An antibody against a DUF35 protein, swap by swap

The starting design is an antibody Fv that sits across a patch of strands and loops on its target, a bacterial DUF35 domain-containing protein. All structures and outcomes here come from computation, not experiment.

Target: MSGDHGFRADPPTLLGSRDPATGQVYFPPRTLSADGALTRCEEVELSREGILHTWTQMGGRFYGQVDLPEKVRIQCVLAPGVPEIGAVYRLEAAAADDGAAGWRFARA

Starting design: VH: QVQLVQSGAEVKKPGASVKVSCKASGYTFTSHYMHWVRQAPGQGLEWMGYIFIANGVTKYNEKFKGKATMTSDTSASTAYMELSSLRSDDTAVYYCARGDGSSLAFDYWGQGTTVTVSS VL: DIVMTQSPSTLSASVGDRVTITCKASQSIRKYLAWYQQKPGKAPKLLISDASSLQSGVPSRFSGSGSGTEFTLTISSLQPDDFATYFCQQDYGYPRTFGQGTKLEIK

The two are predicted to dock like this:
């Protein structure tokens, strides 16, 4: 039973949703598509690596947007270390006090 | 059914260049990485780099920077790797391999392209 | 670079034998380890990902274990189709690196 919405810890995996009619992928997952068709989505495991698109720093912690191959952009906490736009970042499990998400992306 | 079909074998002279193609079918080409791996005769496997098909971003093994250039044509579902300034020690089989983002392993491989560099 | 060292380099065995191939990483790679089988003149074939996850279509006699720096591939009852070269590969970081390979030969 998953306690974390959209995250499975072993192996670290984000669970998104996909509109089977269009192929559009969403994260956080949705029951219905975000377009006007309101198509019922199906669960999909997302790629564990992506490319850092942009980042910001707030209170000594880095936050970023990571683009996954499924053409979905993930809003996330980044592991310590100055972020590098265009570098590969990998999903990992993180301590619960690390932004309360239980996961983050780290430089691969 | 996922399939990666590579261009045919090449025989080249030192100093020439070669461009190997890898045509993908059976999956959404832009949803995956494409990796290139070489295997010199009687040797193990050596990762050369990748291209992130969705946006064309590349990463190269330092050993092959300046030697290899990886590109793609999304309209043709084809990845390319060009090797420049060929030397005899570039003689190898070159594979394209799809990166599986879920497990990070290479789940499908092309059949390989033999490049032979000799005088 | 993360160095992957396989042992043994060559292994002679008979059909029905249990064989074990070891792969050691120069630093912890957690469970980010794949195993491939390669037959002469053919591309490698993925057997196992994430140290122990068996790829679809791979016979259950293949298994993987380990984490951190030491990993094993085990074939519980060797079949004629299993004589090949086996490679481990870390996918913990870049550059991706492979072990030097283990050639499994018929005795």
């Amino acid at each position: 039973m998953s306690g974390d919405h959209g995250f499975r810890a072993d192996p670290p995996t984000l669970l998104g949703s996909r509109d089977p009619a269009t192929g559009q992928v969403y994260f956080p997952p949705r029951t219905l598509s975000a377009d006007g068709a309101l198509t019922r989505c199906e669960e999909v495991e997302l790629s564990r690596e992506g490319i850092l698109h942009t980042w910001t720093q707030m209170g000594g912690r880095f936050y970023g947007q990571v683009d996954l191959p499924e053409k979905v952009r993930i809003q996330c906490v980044l592991a310590p270390g100055v972020p590098e736009i265009g570098a590969v970042y990998r999903l990992e499990a993180a301590a619960a006090d690390d932004g309360a998400a239980g996961w983050r992306f780290a430089r691969a | 059914q996922v399939q990666l079909v590579q261009s045919g074998a090449e025989v080249k002279k030192p100093g020439a260049s070669v461009k190997v193609s890898c045509k993908a079918s059976g999956y959404t080409f832009t949803s995956h990485y494409m990796h290139w791996v070489r295997q010199a005769p009687g040797q193990g496997l050596e990762w050369m780099g990748y291209i992130f098909i969705a946006n064309g971003v590349t990463k190269y093994n330092e050993k092959f920077k300046g030697k290899a250039t990886m590109t793609s044509d999304t309209s043709a579902s084809t990845a390319y790797m060009e090797l420049s300034s060929l030397r005899s020690d570039d003689t190898a089989v070159y594979y394209c391999a799809r990166g599986d983002g879920s497990s990070l392993a290479f789940d499908y491989w092309g059949q390989g392209t033999t490049v032979t560099v000799s005088s | 670079d993360i160095v992957m060292t396989q042992s043994p380099s060559t292994l002679s065995a008979s059909v029905g034998d249990r064989v074990t191939i070891t792969c050691k990483a120069s630093q912890s790679i957690r469970k980010y380890l794949a195993w491939y089988q390669q037959k002469p003149g053919k591309a490698p074939k993925l057997l196992i990902s994430d140290a122990s996850s068996l790829q679809s279509g791979v016979p259950s006699r293949f298994s993987g274990s380990g984490s951190g720096t030491e990993f094993t591939l085990t074939i519980s009852s060797l079949q004629p189709d299993d004589f090949a070269t086996y490679f481990c590969q870390q996918d913990y970081g870049y550059p991706r690196t492979f072990g030097q390979g283990t050639k499994l030969e018929i005795k």

Antibody residues carry H: for the heavy chain or L: for the light, and target residues have no prefix. Numbering is sequential along each chain.

The third heavy-chain loop, CDR-H3, hydrogen bonds to R48 and lays H:L104 against R48, E49 and R90. The light chain adds salt bridges from L:D50 to R48 and from L:R96 to E49. Heavy-chain aromatic rings cover I51, P69 and V88. Each step makes its swaps in the best design so far, called the parent.

Step 1. H:S102 has a backbone hydrogen bond with R48. Does H:S102->L make this a weaker binder?

Result: Not weaker, just about equivalent in the prediction, so the parent stays. Leucine keeps the hydrogen bond and reaches E45, a contact that seems to add little by itself.

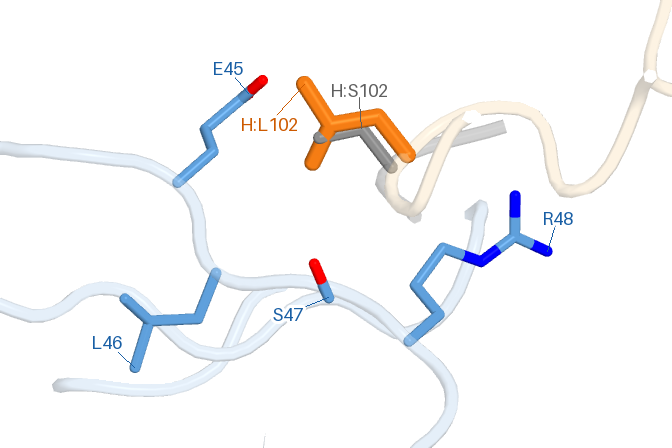
H:S102->L near E45 and R48, with the old side chain gray, the new one orange and target residues blue. These views use one predicted model apiece and draw its polar contacts as dashes; the text follows the consensus of the predictions, so the two can differ.

Step 2. L:G93, in CDR-L3, only grazes R90 and A108. What happens to binding with L:G93->R?

Result: It likely goes down sharply. The variant has no reliable modelled position on the target. Arginine may be too bulky for this spot, and it brings positive charge close to R90.

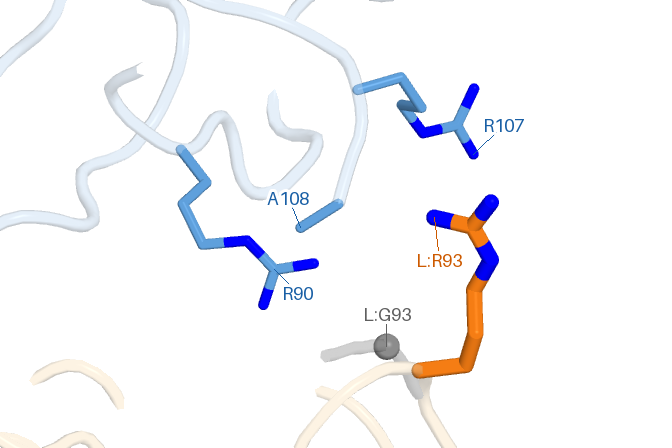
L:G93->R beside R90, R107 and A108.

Step 3. H:S102 bonds to R48, while L:Y94 hydrogen bonds to E49 and rests on V88 and A108. What is the expected affinity change for H:S102->Q + L:Y94->F?

Result: A large predicted decrease, with no trustworthy pose to inspect. Phenylalanine lacks the hydroxyl that reaches E49, which could matter, but either swap might be responsible.

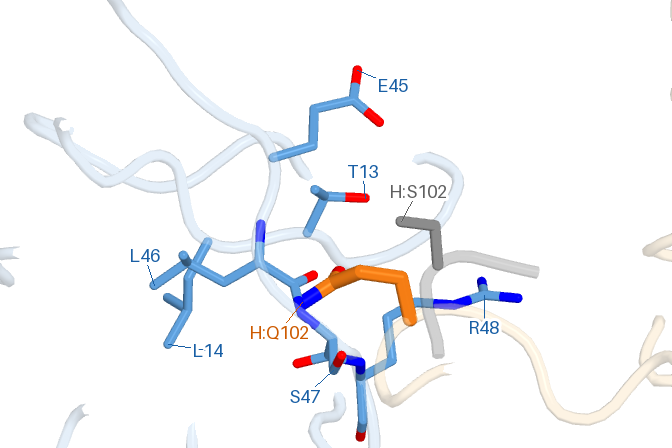
H:S102->Q near E45 and R48, laid onto the parent's pose.

Step 4. H:S102 and L:D91 make backbone hydrogen bonds with R48 and R90, respectively. Is it true that H:S102->L + L:D91->T binds more poorly than the parent?

Result: No, it is predicted to bind more strongly, and it becomes the parent. H:L102 meets E45 and keeps its bond, while L:T91 just brushes E49 and R90. Elsewhere, H:S31 gains a hydrogen bond to the P69 backbone, and the positive L:R96 no longer sits close to R90. Since leucine alone is about neutral, the threonine probably makes the difference, by itself or together with leucine.

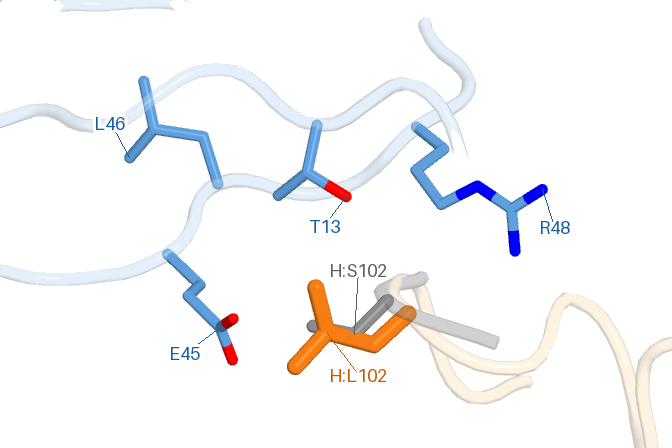
H:S102->L with T13, E45, L46 and R48.

Step 5. In the new parent, H:S103 makes only glancing contact with R48. Is H:S103->E enhancing, neutral or detrimental for affinity?

Result: Strongly detrimental in the prediction. The antibody cannot be placed with confidence. Glutamate might seem a natural partner for R48, but E49 is nearby and L:D50 already pairs with that arginine, so another acid may be repelled.

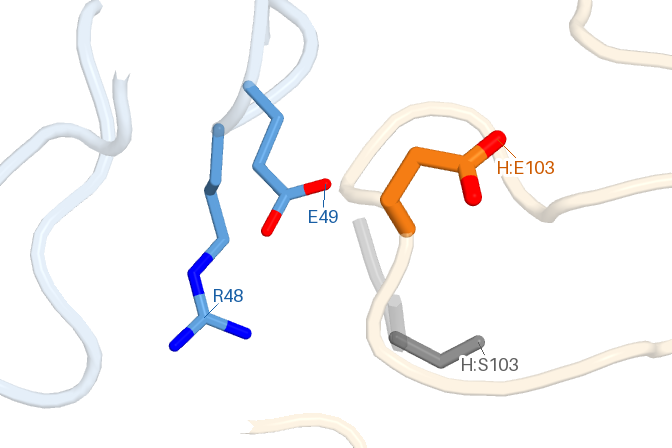
H:S103->E beside R48 and E49, laid onto the parent's pose.

Step 6. H:L104 nestles against R48, E49 and R90. Would it be true to say that H:L104->W impairs recognition?

Result: True, recognition is predicted to suffer badly. No dependable pose emerges. A space among long charged side chains that suits leucine may be too tight for tryptophan's rigid double ring.

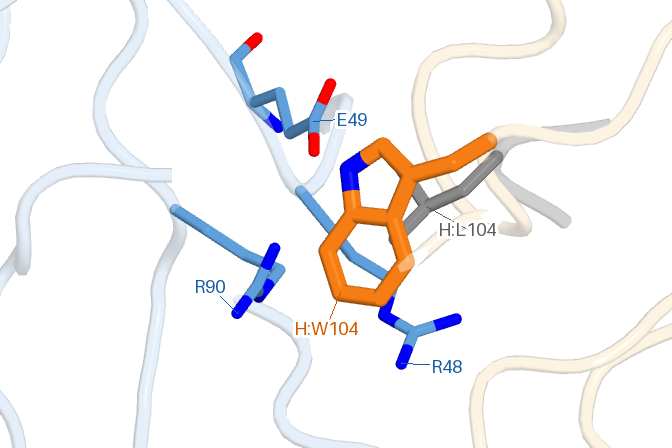
H:L104->W among R48, E49 and R90, laid onto the parent's pose.

Step 7. L:R30, in CDR-L1, scarcely reaches E92. Might L:R30->K weaken binding?

Result: No, predicted binding is in fact stronger, and the swap is carried forward. Lysine keeps the positive charge and is just as marginal a partner for E92. L:Y94 picks up contact with A108, but the contacts offer no clear explanation for the gain.

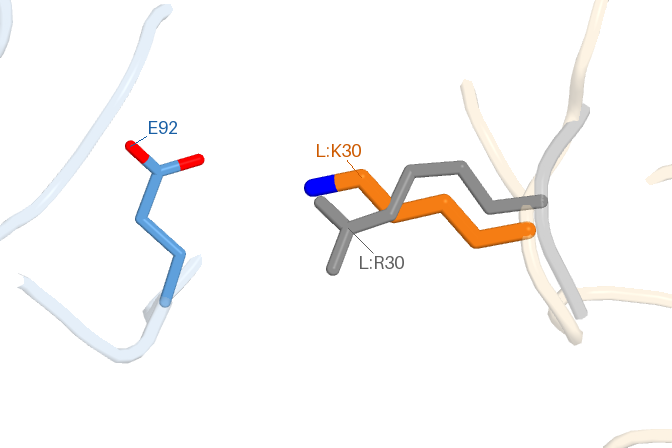
L:R30->K near E92.

Step 8. H:F52, in CDR-H2, covers I51, L68 and P69, and H:L104 lies against R48, E49 and R90. What happens to binding with H:F52->T + H:L104->Y?

Result: It likely falls a long way, and the pose becomes uncertain. Threonine may be too short to cover the hydrophobic patch, and tyrosine may crowd the leucine's site. The two effects cannot be separated here.

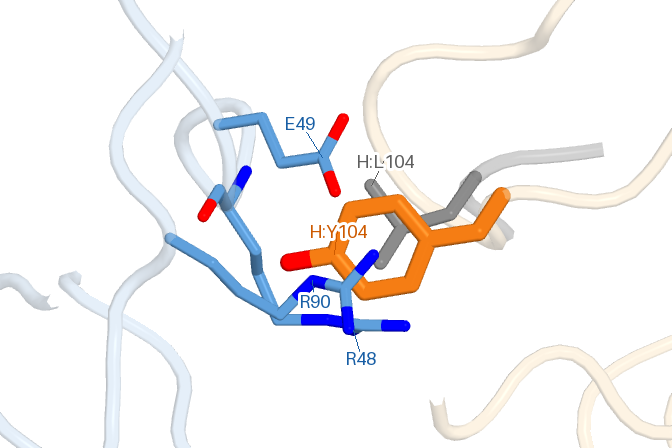
H:L104->Y with R48, E49 and R90.

Step 9. H:L102 touches E45 and bonds to R48, while L:Y32 leans on R90. What affinity change should we expect from H:L102->Q + L:Y32->W?

Result: A large computed decrease, without a convincing pose. The bigger ring may fit poorly against R90, or glutamine may suit CDR-H3 less well than leucine. Neither swap is tested alone.

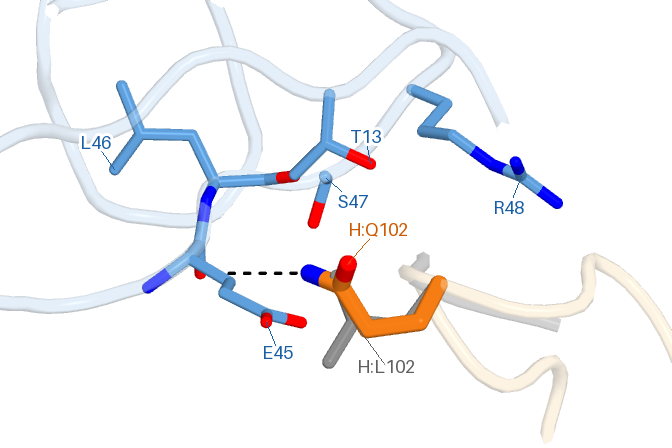
H:L102->Q near T13, E45 and R48.

Step 10. H:L102 contacts E45 and R48, and L:G93 skims R90 and A108. Would a colleague be right that H:L102->A + L:G93->R binds more poorly than the parent?

Result: Yes, far more poorly, by prediction. Alanine keeps the backbone bond to R48 but loses E45. The arginine touches A108 and sits close to the like-charged R90, while L:Y92 stops packing against R90. Since L:G93->R is damaging alone in step 2, it is the likelier cause, plausibly through repulsion.

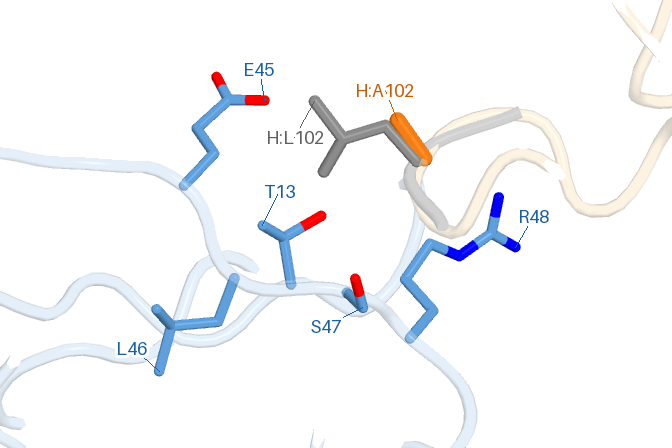
H:L102->A near T13, E45 and R48.

Step 11. H:T30, in CDR-H1, hydrogen bonds to K71, and L:Y94 bonds to E49 while covering V88 and A108. How should we classify H:T30->M + L:Y94->F: enhancing, neutral or detrimental?

Result: Detrimental to predicted affinity. Methionine still touches K71, and phenylalanine V88 and A108, but both hydrogen bonds are gone. R90 also loses packing from H:L104 and L:Y92 and has L:R96 close again. Giving up polar contacts with little in return may explain the drop.

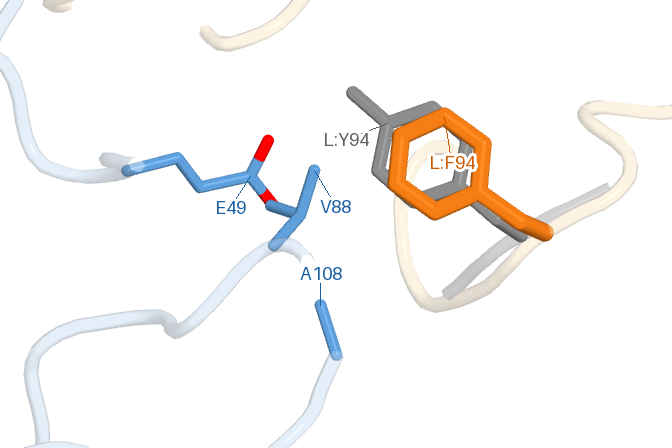
L:Y94->F beside E49, V88 and A108.

Step 12. H:G101 hydrogen bonds to R48, backbone to backbone. True or false: H:G101->D would impair recognition?

Result: True, and severely so in the model, which finds no secure placement. Such a close backbone approach may leave no room for a side chain, or may need a loop shape that glycine adopts most easily. The acidic E70 could also repel aspartate.

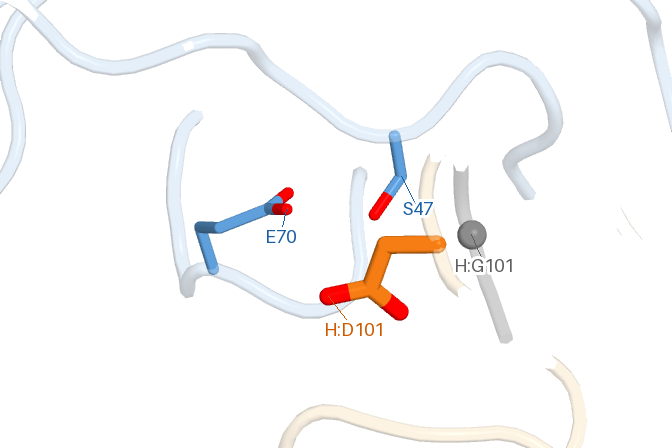
H:G101->D with S47 and E70.

Step 13. L:Y32 and L:Y92 both press against R90, and L:Y92 also makes a backbone hydrogen bond to it. Does L:Y32->R + L:Y92->T give a weaker binder?

Result: Yes, it is predicted to be much weaker, and its pose is unresolved. The pair removes the aromatic rings flanking R90 and puts a positive charge beside it, either of which could be costly.

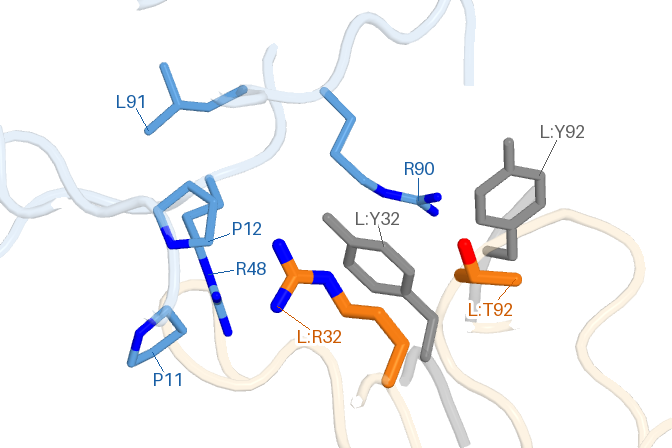
L:Y32->R + L:Y92->T near R48, R90 and L91.

Step 14. H:F52 lies over I51, L68 and P69. What happens to binding with H:F52->M?

Result: It likely goes up, and this variant is the new parent. Methionine covers the same residues. Around it, H:S31 now meets E70, H:A54 meets K71 and H:V57 meets I51, although H:L104 loses R90 and L:Y94 loses A108. A flexible hydrophobic side chain may let the neighboring loops settle closer than a rigid ring does.

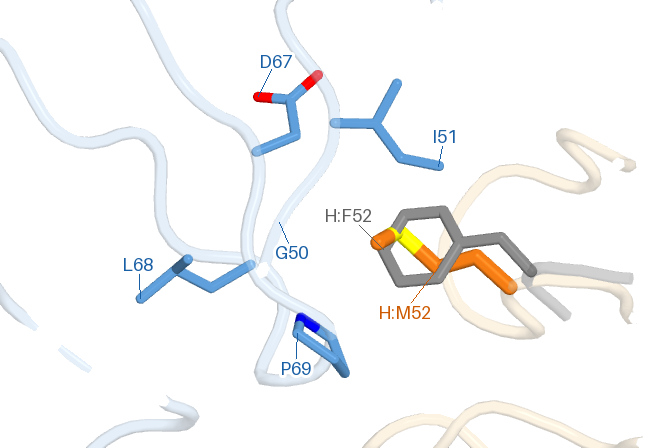
H:F52->M against I51, L68 and P69.

Step 15. H:T30 now rests against K71, and L:Y94 bonds to E49 and touches V88. What is the expected affinity change for H:T30->P + L:Y94->F?

Result: A steep predicted decrease. Proline leaves K71 and hardly reaches P69, while phenylalanine keeps V88 but loses E49. Either lost contact could contribute, and proline may also constrain CDR-H1.

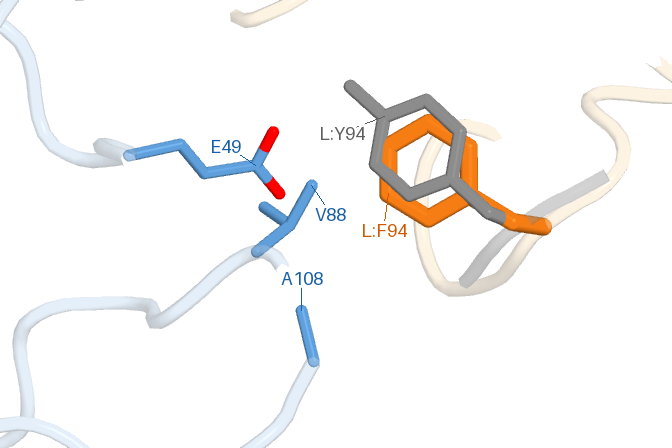
L:Y94->F with E49, V88 and A108.

Step 16. L:G93 lies at the fringe of R90 and A108, and L:R96 forms a salt bridge with E49 while sitting near R90. Is it fair to suspect that L:G93->R + L:R96->I binds more poorly than the parent?

Result: Yes, predicted binding is far poorer, with no credible pose. Isoleucine cannot form the salt bridge, but L:G93->R is harmful by itself, so the bridge's worth remains unclear.

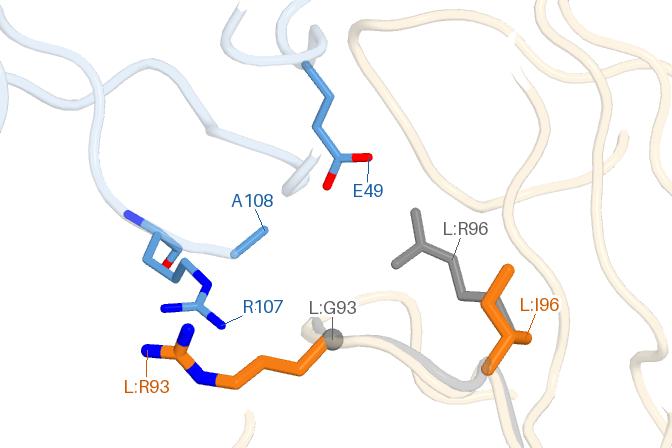
L:G93->R + L:R96->I near E49, R107 and A108, laid onto the parent's pose.

Step 17. H:Y33, in CDR-H1, sits against P69. Is H:Y33->F enhancing, neutral or detrimental?

Result: Enhancing, by prediction, and the swap joins the parent. The ring now contacts I51 as well as P69, and H:M52 reaches D67. Dropping the hydroxyl probably lets the ring fit more snugly on this nonpolar patch.

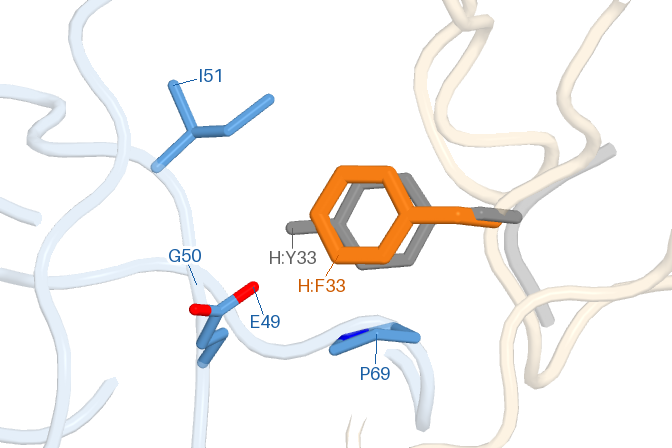
H:Y33->F beside I51 and P69.

Step 18. H:A54 touches K71, and in this parent L:Y94 bonds to E49 and covers V88 and A108. Is it true that H:A54->Y + L:Y94->W would impair recognition?

Result: Not true; recognition is predicted to improve, and both swaps are kept. H:Y54 spans P69 and K71. L:W94 gives up the hydrogen bond but lies against E49 as well as V88 and A108, while H:M52 loses D67. Broader ring contact may outweigh those losses, though neither swap can be credited alone.

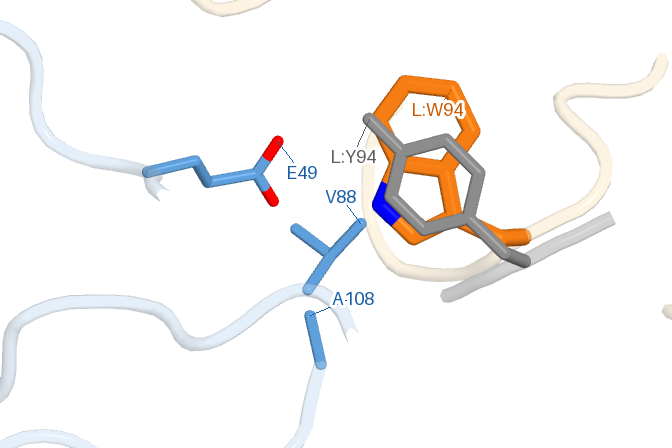
L:Y94->W against E49, V88 and A108.

This variant is the best overall, with a confidently modelled interface and far better predicted binding than the start. It carries H:Y33->F + H:F52->M + H:A54->Y + H:S102->L + L:R30->K + L:D91->T + L:Y94->W.

Final design: VH: QVQLVQSGAEVKKPGASVKVSCKASGYTFTSHFMHWVRQAPGQGLEWMGYIMIYNGVTKYNEKFKGKATMTSDTSASTAYMELSSLRSDDTAVYYCARGDGLSLAFDYWGQGTTVTVSS VL: DIVMTQSPSTLSASVGDRVTITCKASQSIKKYLAWYQQKPGKAPKLLISDASSLQSGVPSRFSGSGSGTEFTLTISSLQPDDFATYFCQQTYGWPRTFGQGTKLEIK

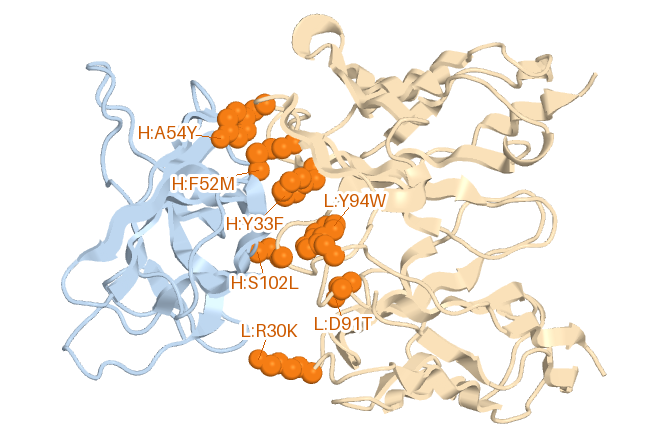
The final complex, with the target pale blue, the antibody pale orange and side chains that differ from the start as orange spheres.

So what does this target want? Over I51 and P69, the predictions favor hydrophobic cover from phenylalanine at H:33 and methionine at H:52. They also favor, as a pair, tyrosine at H:54 against P69 and K71 and tryptophan at L:94 against E49, V88 and A108. L:94 seems to need some contact with E49, though not necessarily a hydrogen bond. Every variant with phenylalanine there fares worse, but each carries a second swap.

Around R48, E49 and R90, the favored designs keep glycine at H:101, leucine at H:104, tyrosines at L:32 and L:92, and the salt bridges from L:D50 and L:R96. Threonine at L:91, alongside leucine at H:102, and lysine at L:30 are preferred for less obvious reasons. In this charged region, the predictions argue against extra bulk or charge: avoid large rings at H:104, acids at H:101 or H:103, and arginine at L:93 beside R90.